# Side-chain swaps in a minibinder against a Streptomyces ACT domain-containing protein

A loop leucine, its hydrophobic side chain set between a serine and a glutamate, marks this site on an ACT domain-containing protein from Streptomyces. Around it, strands, loops and helices present a mixture of aliphatic and charged residues. The binder is a 69-residue helical minibinder.

Target sequence: MSAATQSATYAAPSEALKPRTRPRGAVLRIDVVATPLAVARVALILAHRQFDVLTMDVAAPVDGLRRITIEVDTTDEIRVRQLIKFLNRSLEVVKVVWRNG

Starting binder sequence: NEFDYSSEEVLRRAARKIAEQVAEFPGLSAAEKARLARERFERFLREHGIPHISPSVIDRVLREFGFEQ

Predicted complex (target, then binder):
Amino acid sequence: MSAATQSATYAAPSEALKPRTRPRGAVLRIDVVATPLAVARVALILAHRQFDVLTMDVAAPVDGLRRITIEVDTTDEIRVRQLIKFLNRSLEVVKVVWRNG
Amino acid sequence: NEFDYSSEEVLRRAARKIAEQVAEFPGLSAAEKARLARERFERFLREHGIPHISPSVIDRVLREFGFEQ
């Protein structure tokens, strides 16, 4: 049994930046202040609230802001709205858009 | 990429969140809430390295949300 080795564990940026298929779960666009703390906080929120992240794209910063696009493995509106609420509590988060809901 | 909001809008959104969070604290007077909100806003500015925002923009946001006193 040798499926434990993960090559390309972090999906190639081109795949994350060029959607080729219909997203399976909720897709959120998160605009944050462009600091490493902001990215880390988003990731911690996702982990602490036990969201299963299918993809996460962290764009290069522009004018002090950074766009993070995530797809989480759920379509449950209540859970997605809770995630949006948790993200919006963070001062680093400027805006959250639920792109497919 | 297109961010359609200015640095002032970013500060205003953070200030609005602080005001909402502070409003939830029971047992504080309006003056105490304003002081707490200002402390949190100043901490936000320090912790997140927003050094390129002019003091006049910061002061305008503080006045808009009543954090100045």

All structures and binding effects described here are computed, and none is measured. Each candidate carries one or more swaps and is compared with the reference, the best design up to that point. Swaps always refer to binder residues.

## The N-terminal loop and the helix contacts around target V94 and L91

Versus the reference, here the starting design, R13Y+F44L is predicted to bind far worse. Binder R13, on helix 1, lies against target V94 and hydrogen-bonds to its backbone, while binder F44, on helix 2, rests on the loop leucine, target L91. The candidate has no reliable placement on the target. Losing the guanidinium group or the large aromatic ring could be responsible, but their effects cannot be separated.

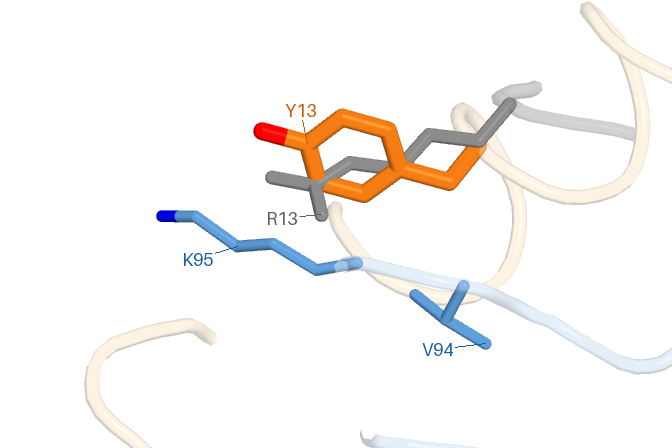
R13Y beside target V94 and K95, with the old side chain in gray, the new one in orange and target residues in blue. In every panel, a dashed line is a polar contact in that particular model; a bond that most other predictions lack is treated as absent in the text.

Per the model, E2F probably impairs recognition of the target. Binder E2, in the N-terminal loop, only grazes target R67, and with phenylalanine the bound arrangement is uncertain. So marginal a contact does little to explain the loss. The starting design remains the reference.

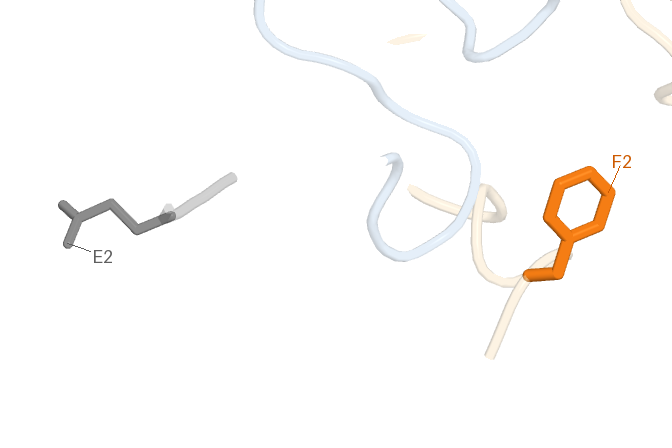
E2F, with the candidate laid onto the earlier design's pose and no target residue near enough to draw.

N1S makes the binder engage the target better in the prediction. Binder N1 brushes target R67, whereas the smaller serine holds no persistent contact in this candidate, so the contacts do not account for the gain. N1S enters the reference.

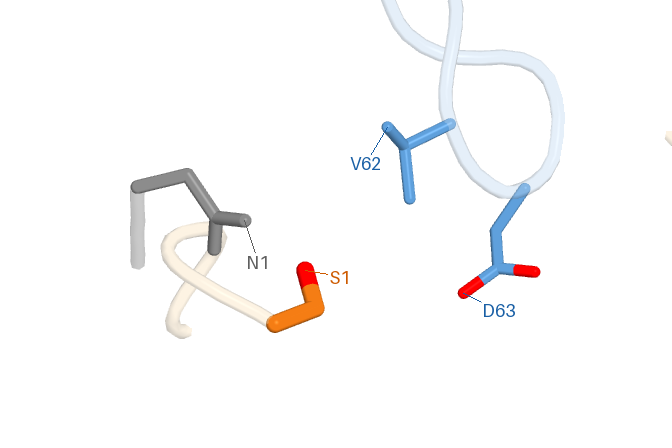
N1S near target V62 and D63, with the old binder laid onto the new pose.

Y5F+K17Q+P51D appears to compromise predicted binding severely. Binder Y5 hydrogen-bonds to target D31 and lies against L65, V94 and K95. Binder K17 crosses target L91 and hydrogen-bonds to the backbone of N88, S90 and V93, and binder P51 rests on target D63. Phenylalanine lacks the hydroxyl, glutamine lacks the ammonium group that suits a cluster of backbone carbonyls, and aspartate could put like charges together. Any of these may contribute, but the candidate yields no dependable complex and is discarded.

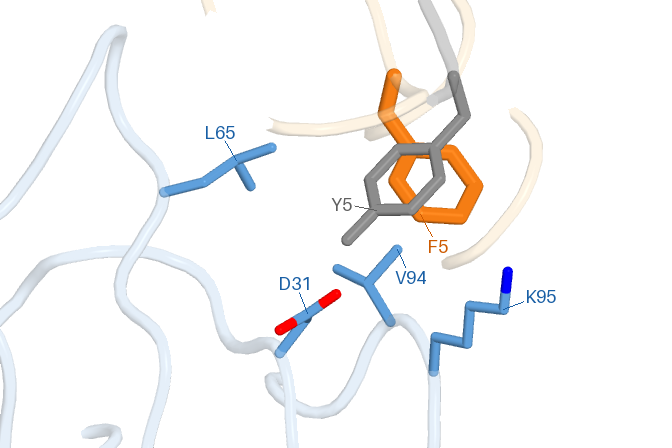
Y5F with target D31, L65, V94 and K95.

The takeaway for R13D is that predicted binding deteriorates sharply. No reliable pose replaces the one in which binder R13 meets target V94, and this single swap shows that the position matters by itself. Aspartate's side chain is short and cannot donate a hydrogen bond, so it probably supplies neither the packing nor the backbone contact of arginine. R13 stays.

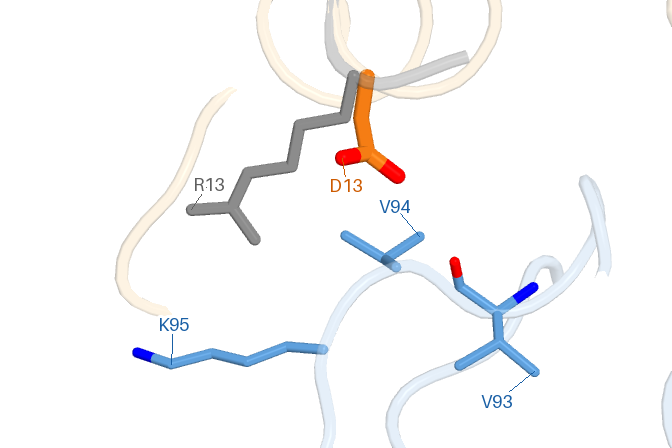
R13D with target V93, V94 and K95.

## The helices facing target T35, R41, L91 and E92

Versus the reference, E2P+H48N+P51G is predicted to bind better. Where binder E2 only grazes target R67, P2 settles against target V62 and forms a backbone hydrogen bond with R67. On helix 2, N48 keeps the histidine's hydrogen bond to target E92, adds one to T35 and also touches V33. Binder G51 gives up the proline's contact with target D63. A stiffer N-terminal loop and a compact amide bridging two polar partners are both plausible benefits, though this candidate isolates neither. All three swaps are carried forward.

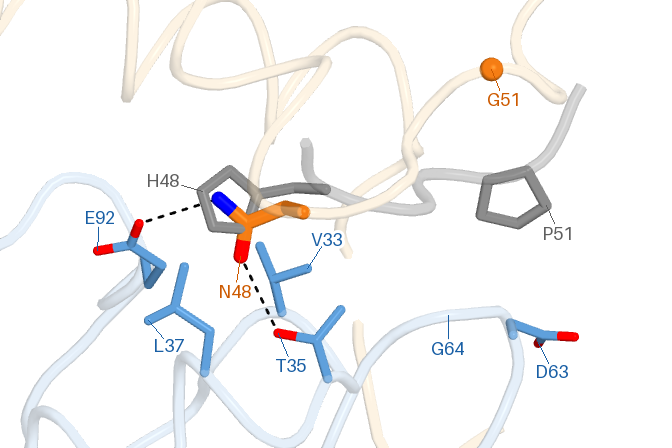
H48N+P51G with target V33, T35, L37, D63, G64 and E92.

Per the model, V10L+R13E+E47I probably impairs recognition of the target to a large degree. Binder L10 retains target V94 but trades L65 for V33. Binder E13 loses the backbone hydrogen bond and scarcely reaches target V94, and I47 removes the salt bridge from binder E47 to target R41. A new salt bridge between binder D4 and target K95 does not compensate. The two lost polar links are likely causes, with their shares unresolved, and none of the swaps is kept.

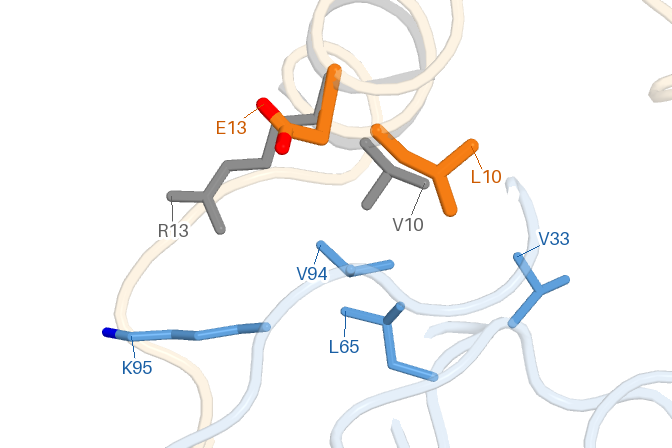
V10L+R13E with target V33, L65, V94 and K95.

I18V gives the binder better computed binding. Both isoleucine and valine at this helix 1 position lie against target L91. Valine keeps the branched hydrophobic character with one carbon fewer and may fit more comfortably, although the unchanged contact does not establish why. V18 joins the reference.

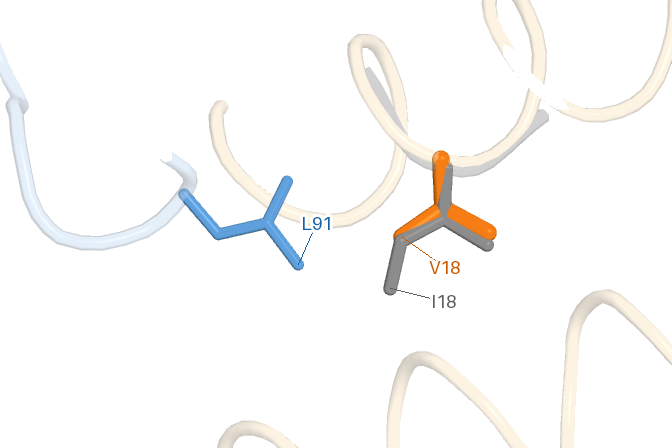
I18V with target L91.

N48H, a return to the starting residue, appears to compromise predicted binding. Histidine here hydrogen-bonds to target T35 and E92 just as asparagine does, and it adds packing against V33 and L37. More contact therefore need not mean a better design. The smaller amide may offer better hydrogen-bond geometry, though the contacts alone do not show this. N48 is retained.

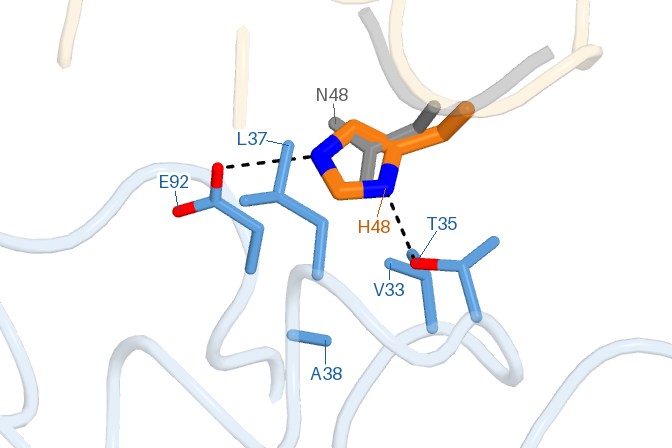
N48H with target V33, T35, L37, A38 and E92.

For F44R+E47I+N48R, the upshot is that modelled binding deteriorates greatly. In the reference, binder F44 covers target L91 and E92, binder E47 pairs with target R41, and binder N48 bridges target T35 and E92. The candidate cannot be placed with confidence and is dropped. Although target E92 is acidic, two long cations and a lost carboxylate may suit this partly hydrophobic patch poorly, especially with target R41 nearby.

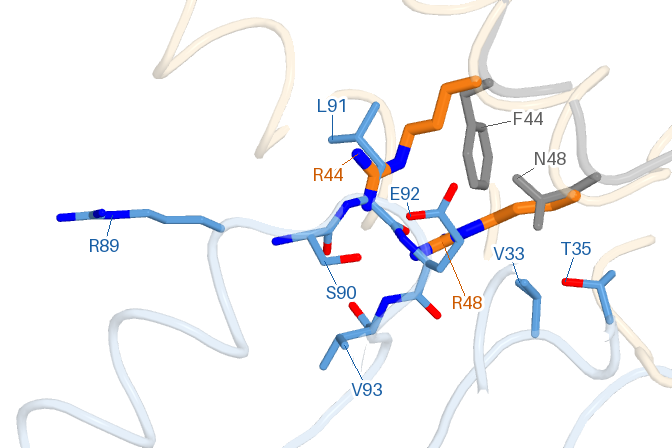
F44R+N48R, laid onto the earlier design's pose, with target V33, T35 and R89 through V93.

Versus the reference, E47A is expected to bind worse. Alanine loses the salt bridge to target R41 and only skims L37. It also removes a negative charge close to target E92, so the attraction to R41 seems to outweigh that repulsion. The reference keeps E47.

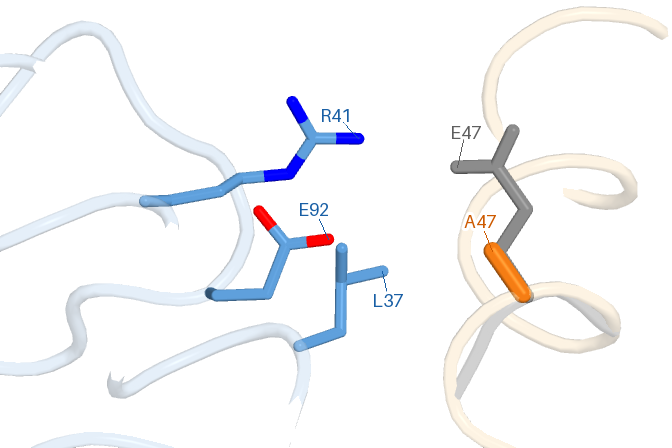
E47A with target L37, R41 and E92.

## The periphery and the central contacts

Per the model, V57A+E68I probably enhances recognition of the target. Neither binder position 57, on helix 3, nor position 68, in the C-terminal loop, makes lasting contact with the target before or after. Binder E47 newly rests against target L37, which may reflect a small shift in seating, but the contacts give no direct explanation and neither swap can be credited alone. Both pass into the reference.

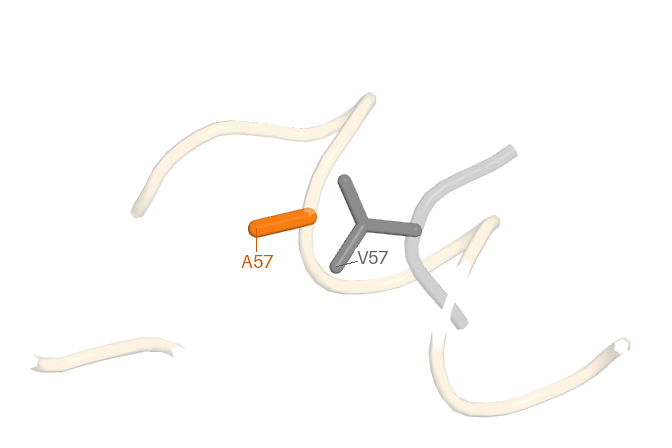
V57A, with no target residue close enough to be shown.

R13N+Q21R makes the binder engage the target less well in the prediction. Binder N13 hydrogen-bonds to the backbone of target V93 instead of V94 and gives up the packing on V94. Further along helix 1, Q21 hydrogen-bonds to the backbone of target R89, whereas R21 finds no stable partner. Shorter reach at position 13, the lost bond at position 21, or both may be responsible. The pair is set aside.

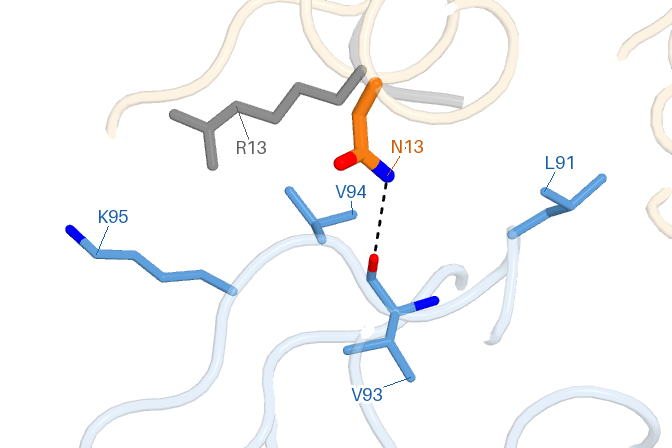
R13N with target L91, V93, V94 and K95.

Y5D+F44L+N48M appears to compromise computed binding heavily. Aspartate replaces the binder ring that lies on target L65 and V94, and it would bring a negative charge toward target D31. Leucine offers less surface to target L91 and E92, and methionine cannot reproduce the amide's hydrogen bonds to target T35 and E92. With no trustworthy pose, these remain chemical inferences. The reference is unchanged.

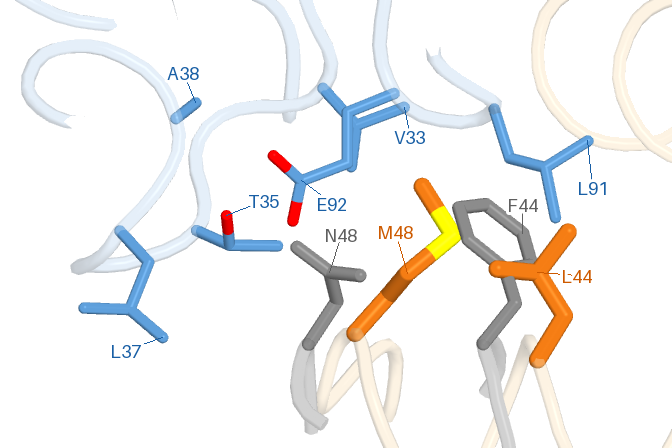
F44L+N48M with target V33, T35, L37, A38, L91 and E92.

The takeaway for A14V+R60K is that predicted binding deteriorates markedly. Binder position 14, on helix 1, only brushes target L91 with either side chain, and position 60, on helix 3, has no steady partner on the target. The changes appear elsewhere: binder E47 loses target R41 and L37 and is no longer near E92, while binder D4 pairs with target K95 and binder R13 comes close to that same positive charge. The bulkier valine may alter how the helices sit, but a role for R60K cannot be excluded. Neither swap is kept.

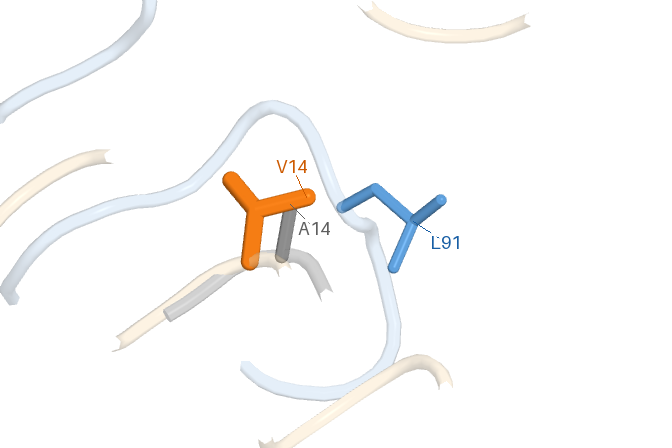
A14V with target L91.

## The contacts at target D63 and T35

Versus the reference, S1Q is predicted to bind worse. In the current reference, binder S1 hydrogen-bonds to target D63. Glutamine loses that bond and merely grazes target R67, and binder P2 comes off target V62. Since asparagine also fares worse than serine here, a small hydroxyl side chain may let the terminus lie closer to this target loop. S1 stays.

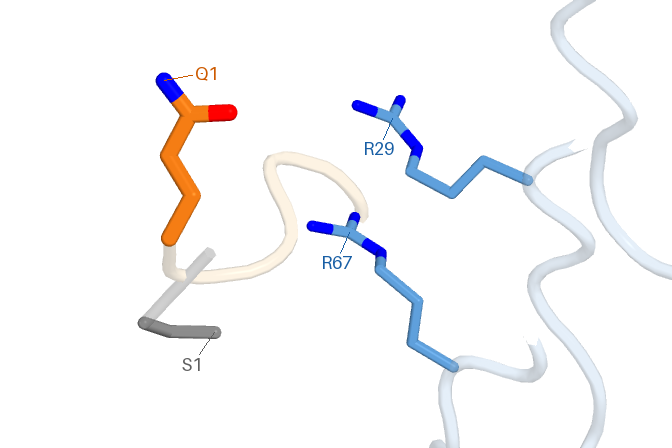
S1Q near target R29 and R67, with the old binder laid onto the new pose.

Per the model, N48A+F65L probably impairs recognition of the target substantially. Binder A48 loses the hydrogen bonds to target T35 and E92 and hardly reaches V33 or T35. Binder position 65, on helix 3, makes no persistent target contact with either residue, though it could influence the fold. Elsewhere, binder S1, V10 and E47 lose target D63, L65 and L37, respectively, while binder Y5 gains target K95 and binder F44 gains target V33. The missing amide is a plausible cause but is not isolated, and the candidate is not adopted.

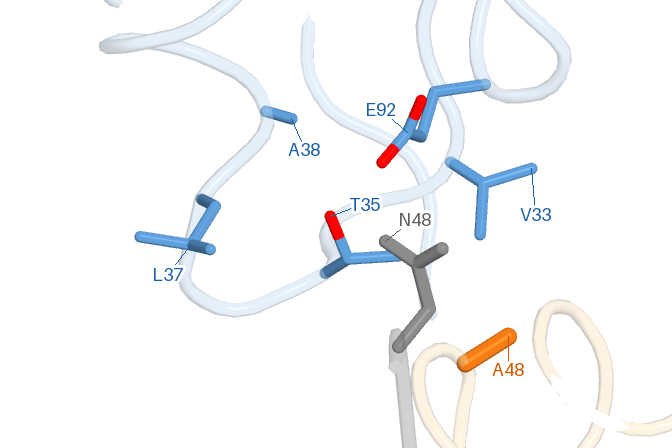
N48A with target V33, T35, L37, A38 and E92.

## The whole interface

The best design overall carries N1S+E2P+I18V+H48N+P51G+V57A+E68I. It is predicted to bind far better than the starting design, and its interface is modelled with confidence.

Final binder sequence: SPFDYSSEEVLRRAARKVAEQVAEFPGLSAAEKARLARERFERFLRENGIGHISPSAIDRVLREFGFIQ

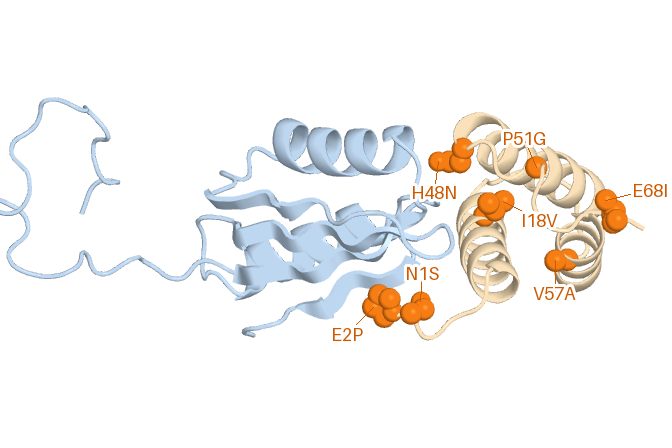
The final complex, with the target in pale blue, the binder in pale orange and side chains that differ from the start as orange spheres.

The predictions favor a binder that surrounds target L91 with hydrophobic surface and secures the flanks with polar bonds. Single swaps support valine at binder position 18 against target L91, a long hydrogen-bond donor, arginine, at 13 for target V94, and glutamate at 47 for target R41. They also support a compact amide at 48 between target T35 and E92, and serine at 1 near target D63.

Evidence from combined swaps is less direct. It is consistent with keeping the binder's aromatic F44 over target L91, its Y5 against target D31, L65 and V94, and its P2 on target V62. The same holds for binder K17 and Q21 as partners for the target backbone and for a small residue at position 14. Binder F3 and I50 add hydrophobic packing but are untested.

The predictions disfavor an acidic side chain at binder position 13, loss of the carboxylate at 47, histidine at 48, glutamine at 1 and phenylalanine at 2. They also weigh heavily against combinations that remove the aromatic ring at 44 or the hydrogen bonds at 5, 17 or 48.